The target is the magnesium transporter MgtE intracellular domain-containing protein from Bacilli bacterium, possibly a single domain of it.

Target sequence: MDIKKIIPFLDDESLNLLVDKALEGKISESELVYALPFLSQEHITKVYQAIVEKRITFKIEVLLPFMSEALVEDLYSKVINKETDIIDEAVILPFLKPDKIKSMFINYINKL

Starting nanobody, numbered sequentially along the chain: EVQLVESGGGLVQAGGSLRLSCVASGIGANVDDMAWYRQPPGNERDWVATIIDDQTKYADSVKGRFTVSRDNAKNTLYLQMNSLEPEDTATYYCWDMDSPIWGQGTLVTVSS

Structure prediction before any mutation:
Amino acid sequence: MDIKKIIPFLDDESLNLLVDKALEGKISESELVYALPFLSQEHITKVYQAIVEKRITFKIEVLLPFMSEALVEDLYSKVINKETDIIDEAVILPFLKPDKIKSMFINYINKL
Amino acid sequence: EVQLVESGGGLVQAGGSLRLSCVASGIGANVDDMAWYRQPPGNERDWVATIIDDQTKYADSVKGRFTVSRDNAKNTLYLQMNSLEPEDTATYYCWDMDSPIWGQGTLVTVSS
């Protein structure tokens, strides 16, 4: 059975189980990708934290479009403060809200 | 490597229609397992529709107004958008689940 083809059609209970197994490292990246559109923000947050804490291996760029504003800002903060090197800061910029970008620019220019 | 290029976006008045295209190119490119997403200005990326082989699923907000289809001979995914509303204003992205990879996006602006 090609489980990837079934994943998009799973109910919420099955998606919860899938995420639990993913956090245990038992679900491949390609399988988890098929679930991403249907995951809750709670699930996305757990997956994000597991990646940043290196508990699982997953390309953060693939998760990035599904992350809340708060998670995107957290990732950006960690990258610019060199707390992680999992992604180039330039790749994050398109996902930041305009207000956040403005704040960063204003802070920079006021310190000149 | 696989590349996705969206096109067909533009300015349209409420009640109008647009058809978006997503062309997949590169070695091994296909449009078998695809999705459409959109990102309203200043907001998070939202799922719109998924097509897995011949099975389709739509977000409630677009059901009955949007139709996904593809032309395998042209490696092209389509999104037909009818009865457009200002709330449909967004950058629209196609997503190839197998790669996985995003396209660059095409902007749709729906004026009232």

All structures and effects described here are model predictions, and none has been checked by experiment.

## Candidate 1: Gln55→Val and Asp98→Lys

Combining Gln55→Val in CDR2 with Asp98→Lys in CDR3 is predicted to boost binding. The starting nanobody has no reliable placement on the target, but this candidate does, with Val55 against target Phe9 and Lys98 grazing target Tyr34. A nonpolar valine plausibly suits the phenyl ring, although neither mutation is tested alone. The pair becomes the baseline.

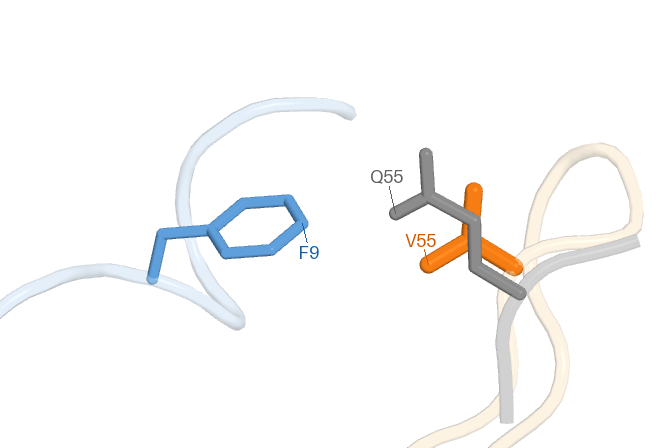
Gln55→Val beside target Phe9, with the old side chain gray, the new one orange and target residues blue. These views use one predicted model apiece and draw its polar contacts as dashes; a bond that most other predictions lack is treated as absent in the text.

## Candidate 2: Thr50→Gly

With Thr50→Gly in CDR2, predicted affinity is far lower. Thr50 only brushes target Pro37 and Phe38, yet without it the model cannot settle on a binding mode. Glycine may leave a gap or loosen the strand supporting CDR2. The baseline keeps threonine.

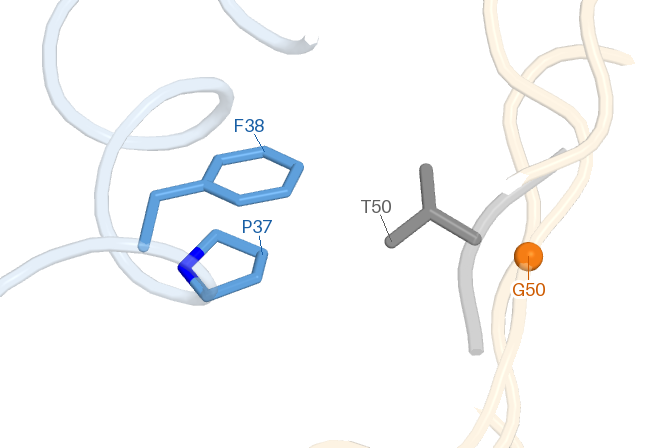
Thr50→Gly with target Pro37 and Phe38.

## Candidate 3: Ile52→Asp and Trp95→Gly

Ile52→Asp in CDR2 and Trp95→Gly in CDR3 are together predicted to be severely damaging. In the baseline, Ile52 rests on target Tyr34, while Trp95 covers target Val33, Val62 and Phe66. Putting a charge at one nonpolar contact and stripping the side chain from another could each explain why the placement becomes uncertain. Both are discarded.

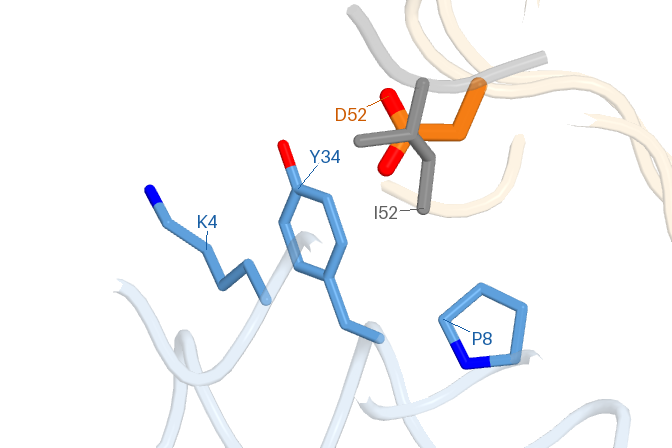
Ile52→Asp with target Lys4, Pro8 and Tyr34.

## Candidate 4: Asp53→Asn and Trp95→Ile

The modelled interface deteriorates when Asp53→Asn in CDR2 accompanies Trp95→Ile, and no dependable arrangement emerges. Neutral asparagine cannot reproduce the salt bridge from Asp53 to target Lys5, and isoleucine offers less surface than tryptophan to target Val33, Val62 and Phe66. Either loss could be responsible, and the baseline stands.

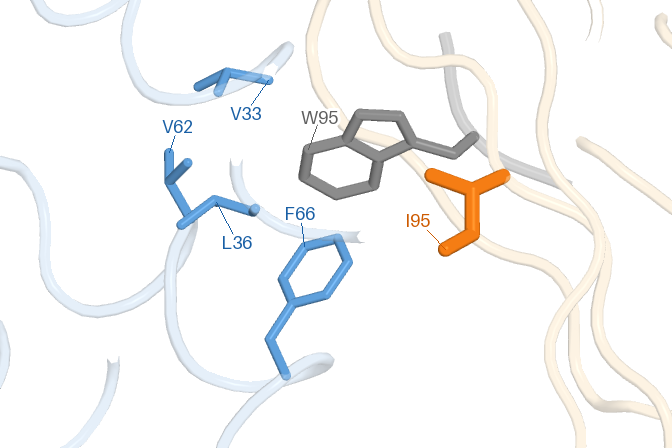
Trp95→Ile with target Val33, Leu36, Val62 and Phe66.

## Candidate 5: Thr50→Tyr

Thr50→Tyr is predicted to diminish binding. Threonine's light contact with target Pro37 and Phe38 gives way to an uncertain placement, perhaps because the ring is too bulky. Since glycine also fares poorly, this site seems to want a side chain of modest size, and Thr50 stays.

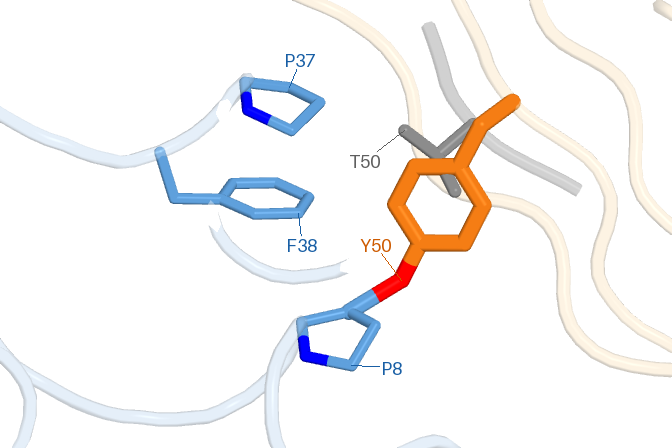
Thr50→Tyr with target Pro8, Pro37 and Phe38.

## Candidate 6: Ile52→Val

Ile52→Val is predicted to be neutral. Isoleucine lies against target Tyr34, whereas the shorter valine meets target Lys5. Both are branched and nonpolar, so one contact may simply compensate for the other. The baseline retains isoleucine.

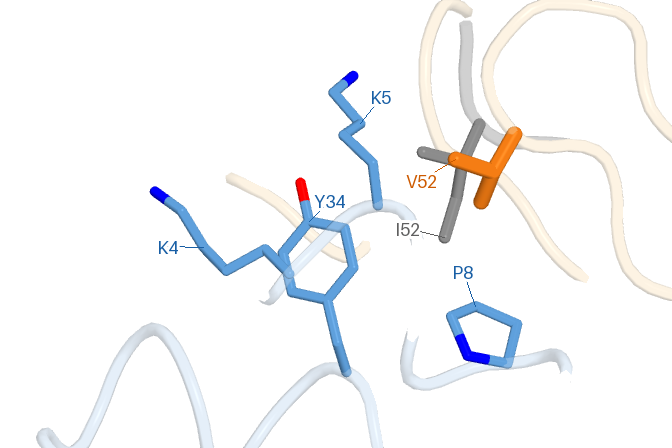
Ile52→Val with target Lys4, Lys5, Pro8 and Tyr34.

## Candidate 7: Met97→Gln

Predicted affinity is much lower with Met97→Gln in CDR3. Methionine leans on target Tyr34, but with glutamine the nanobody has no clear docking position. The side chains are similar in length, which suggests that the polar amide is a poor partner for this aromatic surface. Glutamine is not adopted.

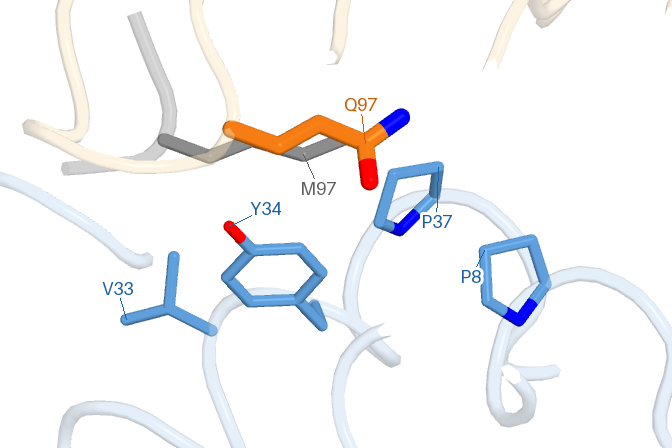
Met97→Gln with target Pro8, Val33, Tyr34 and Pro37.

## Candidate 8: Met97→Pro

Met97→Pro is predicted to be beneficial. Proline preserves the contact with target Tyr34, while binder Ile52 gains target Lys5 and binder Trp95 shifts from target Val62 to Pro37. Proline rings often sit well against aromatic rings, and the restricted backbone may also steady CDR3. This candidate is the new baseline.

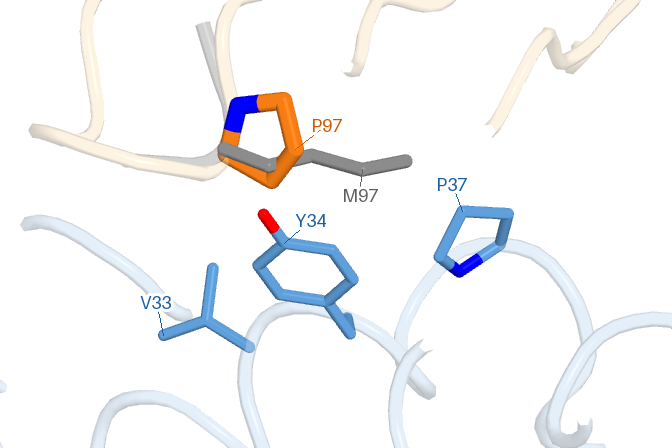
Met97→Pro with target Val33, Tyr34 and Pro37.

## Candidate 9: Asp33→Tyr

Asp33→Tyr in CDR1 is predicted to be strongly deleterious. Aspartate both touches target Tyr34 and hydrogen bonds to it; after the mutation, no reliable complex is found. A much larger side chain probably cannot make that bond from the same position and may crowd its neighbours. Asp33 remains.

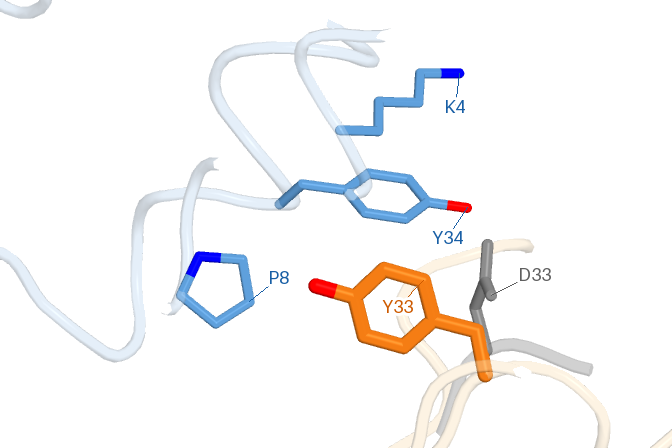
Asp33→Tyr with target Lys4, Pro8 and Tyr34.

## Candidate 10: Asp33→Ile and Ile52→Val

Pairing Asp33→Ile with Ile52→Val makes the modelled interface deteriorate sharply, leaving the placement unresolved. Ile33 cannot hydrogen bond to target Tyr34, and valine shortens a side chain that now reaches target Lys5, Pro8 and Tyr34. Val52 was tolerated on an earlier baseline, so position 33 is the likelier cause. Neither mutation is kept.

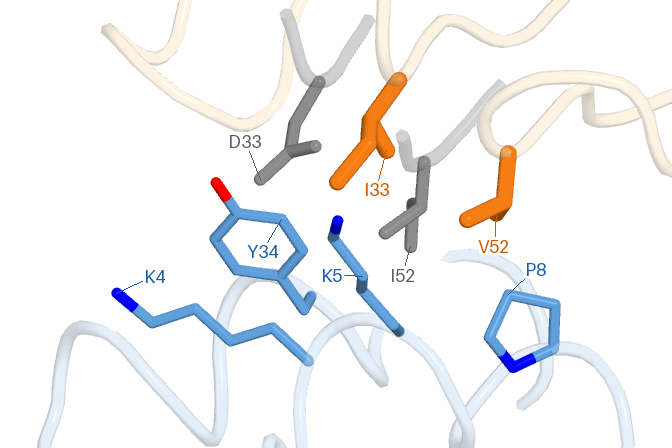
Asp33→Ile and Ile52→Val with target Lys4, Lys5, Pro8 and Tyr34.

## Candidate 11: Ser99→Thr

Ser99→Thr in CDR3 is predicted to be tolerated, with essentially no change. Neither residue makes lasting contact with the target, so the added methyl group probably has little to act on. The baseline keeps serine.

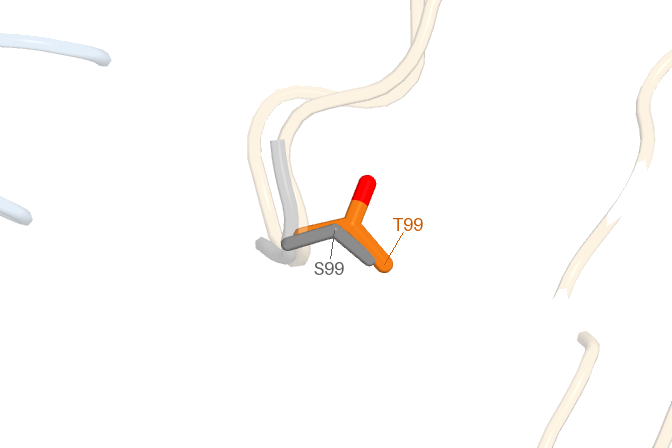
Ser99→Thr, with no target residue near enough to draw.

## Candidate 12: Asp53→Trp

For Asp53→Trp, predicted affinity is lower. Tryptophan still lies along target Lys5, but the salt bridge disappears and binder Ile52 loses its contact with the same lysine. Extra bulk appears to be a poor substitute for complementary charge, and Asp53 is retained.

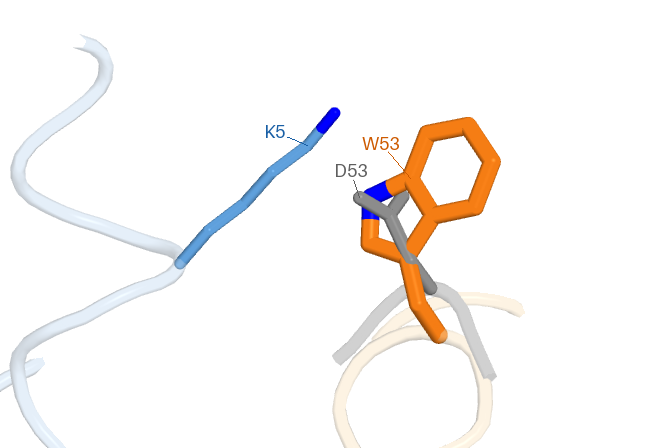
Asp53→Trp with target Lys5.

## Candidate 13: Val55→Met and Lys57→Phe

Val55→Met with Lys57→Phe, both in CDR2, is predicted to diminish binding greatly. Baseline Val55 meets target Phe9, while Lys57 runs along target Pro8 and hydrogen bonds to its backbone. The candidate has no trustworthy placement. Phenylalanine's side chain cannot donate that bond, and methionine may fit less neatly than valine, but their effects cannot be separated. Both are dropped.

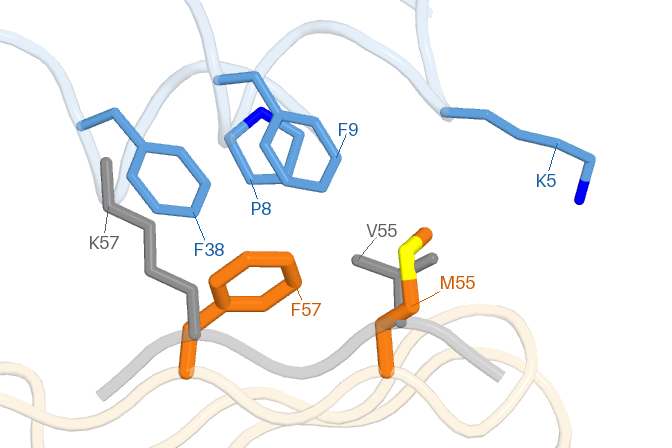
Val55→Met and Lys57→Phe with target Lys5, Pro8, Phe9 and Phe38.

## Candidate 14: Trp95→Leu

Trp95→Leu is predicted to be highly damaging. Tryptophan spans target Val33, Pro37 and Phe66, and with leucine the model no longer finds a convincing complex. This single mutation suggests that nonpolar character alone is insufficient and that the broad indole ring matters, consistent with the earlier glycine and isoleucine candidates. Trp95 stays.

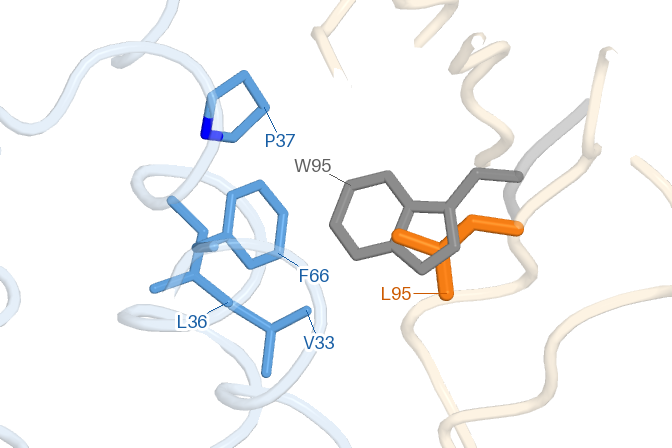
Trp95→Leu with target Val33, Leu36, Pro37 and Phe66.

## Candidate 15: Thr56→Ile

The modelled interface improves with Thr56→Ile in CDR2. Threonine has no persistent target contact, and isoleucine only skims target Phe9. However, binder Asp54 gains a salt bridge to target Lys5, and binder Lys57 now reaches Phe9. The benefit may therefore come indirectly, from a better seated CDR2. Ile56 joins the baseline.

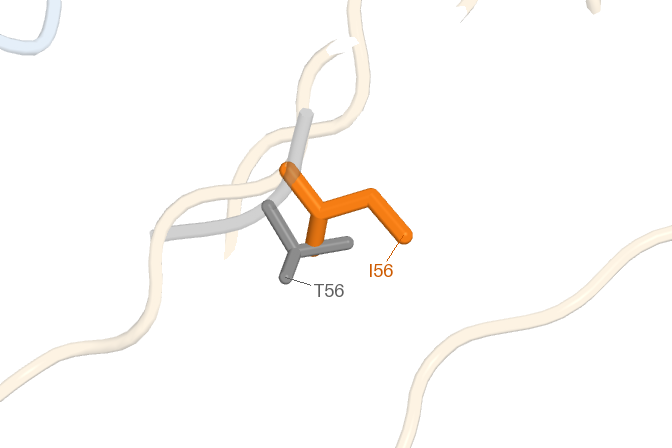
Thr56→Ile, with no target residue within drawing range.

## Candidate 16: Pro97→Met and Lys98→Asp

Pro97→Met and Lys98→Asp, which restore the starting residues, are predicted to be very deleterious. Met97 still touches target Tyr34, and Asp98 hydrogen bonds to the tyrosine that Lys98 only grazed. Binder Glu44 and Arg45 pick up target Ser68 and Pro65, respectively, and binder Trp95 trades target Pro37 for Val62.

In CDR2, however, Asp54 loses its salt bridge to target Lys5 and Lys57 leaves target Phe9. The nanobody seems to shift at that loop's expense, showing that new contacts need not make a better design. The baseline keeps Pro97 and Lys98.

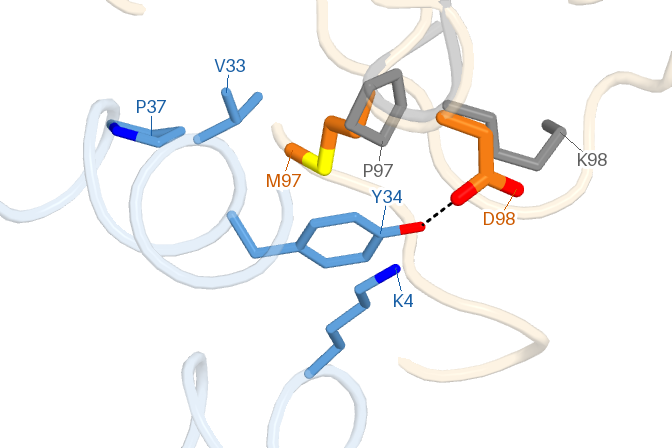
Pro97→Met and Lys98→Asp with target Lys4, Val33, Tyr34 and Pro37.

## Candidate 17: Val55→Tyr

Val55→Tyr lowers predicted affinity. Valine contacts target Lys5 and Phe9, whereas tyrosine keeps only Phe9. Binder Asp33 gains a salt bridge to Lys5, but binder Asp54 loses its own, and binder Ile52 and Lys57 part from target Lys4 and Phe9, respectively. The larger ring may push CDR2 out of position. Val55 is retained.

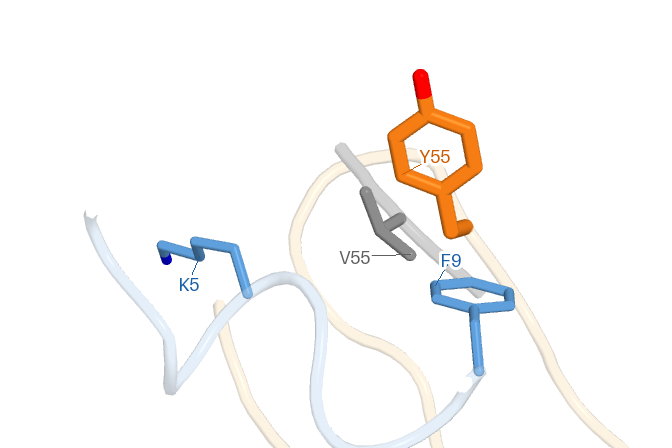
Val55→Tyr with target Lys5 and Phe9.

## Candidate 18: Asn30→Ser and Pro100→Thr

Asn30→Ser in CDR1 and Pro100→Thr in CDR3 are jointly predicted to be advantageous. Position 30 makes no sustained target contact before or after, and Thr100 meets target Val33 and Val62 just as proline does. The contacts do not explain the gain, and neither mutation can be credited alone. Both enter the baseline.

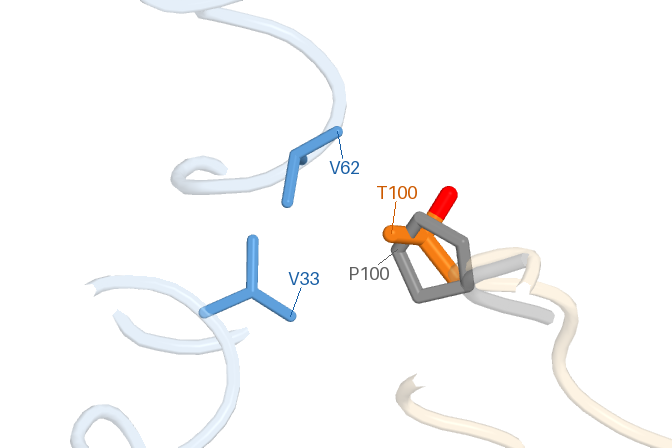
Pro100→Thr with target Val33 and Val62.

## The resulting design and the target's preferences

Candidate 18 is the best design overall, carrying Asn30→Ser, Gln55→Val, Thr56→Ile, Met97→Pro, Asp98→Lys and Pro100→Thr. Its predicted binding is far better than that of the starting nanobody, and its interface is modelled with confidence.

Final sequence: EVQLVESGGGLVQAGGSLRLSCVASGIGASVDDMAWYRQPPGNERDWVATIIDDVIKYADSVKGRFTVSRDNAKNTLYLQMNSLEPEDTATYYCWDPKSTIWGQGTLVTVSS

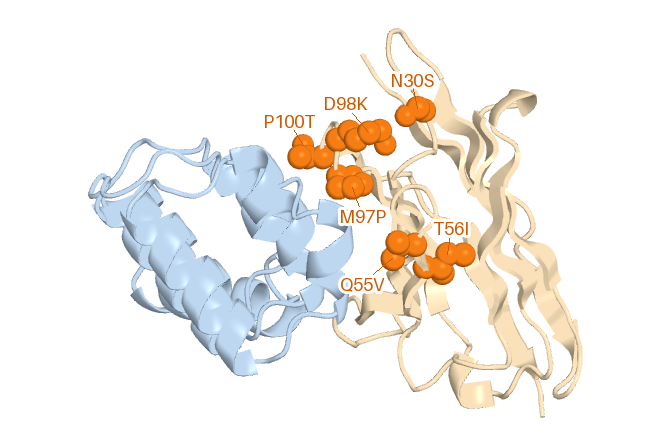
The whole final complex, with the target pale blue, the binder pale orange and side chains that differ from the start as orange spheres.

On the target's hydrophobic helical surface, the predictions favor a broad aromatic side chain at binder position 95, where tryptophan covers target Val33, Pro37 and Phe66. Binder Thr100 adds contact with target Val33 and Val62, and a modestly sized Thr50 meets target Phe38. Framework residues Tyr37, Trp47 and Trp102 extend the coverage over target Pro37, Phe38, Pro65 and Phe66, although no candidate varies them.

Around target Tyr34, the predictions favor a small hydrogen bonding partner, binder Asp33, alongside nonpolar residues: proline at 97 and isoleucine or valine at 52. Near the target's N-terminus, they favor acidic binder residues at 53 and 54 for target Lys5, a compact Val55 against target Phe9 with Ile56 beside it, and Lys57 bonding to the backbone of target Pro8.

The predictions argue against shrinking binder Trp95, putting glycine or a large ring at 50, or placing a polar amide at 97. They also disfavor bulky aromatics at 33, 53 and 55, and combinations that give up the polar contacts of Asp33 or Lys57 or pull CDR2 away from target Lys5 and Phe9.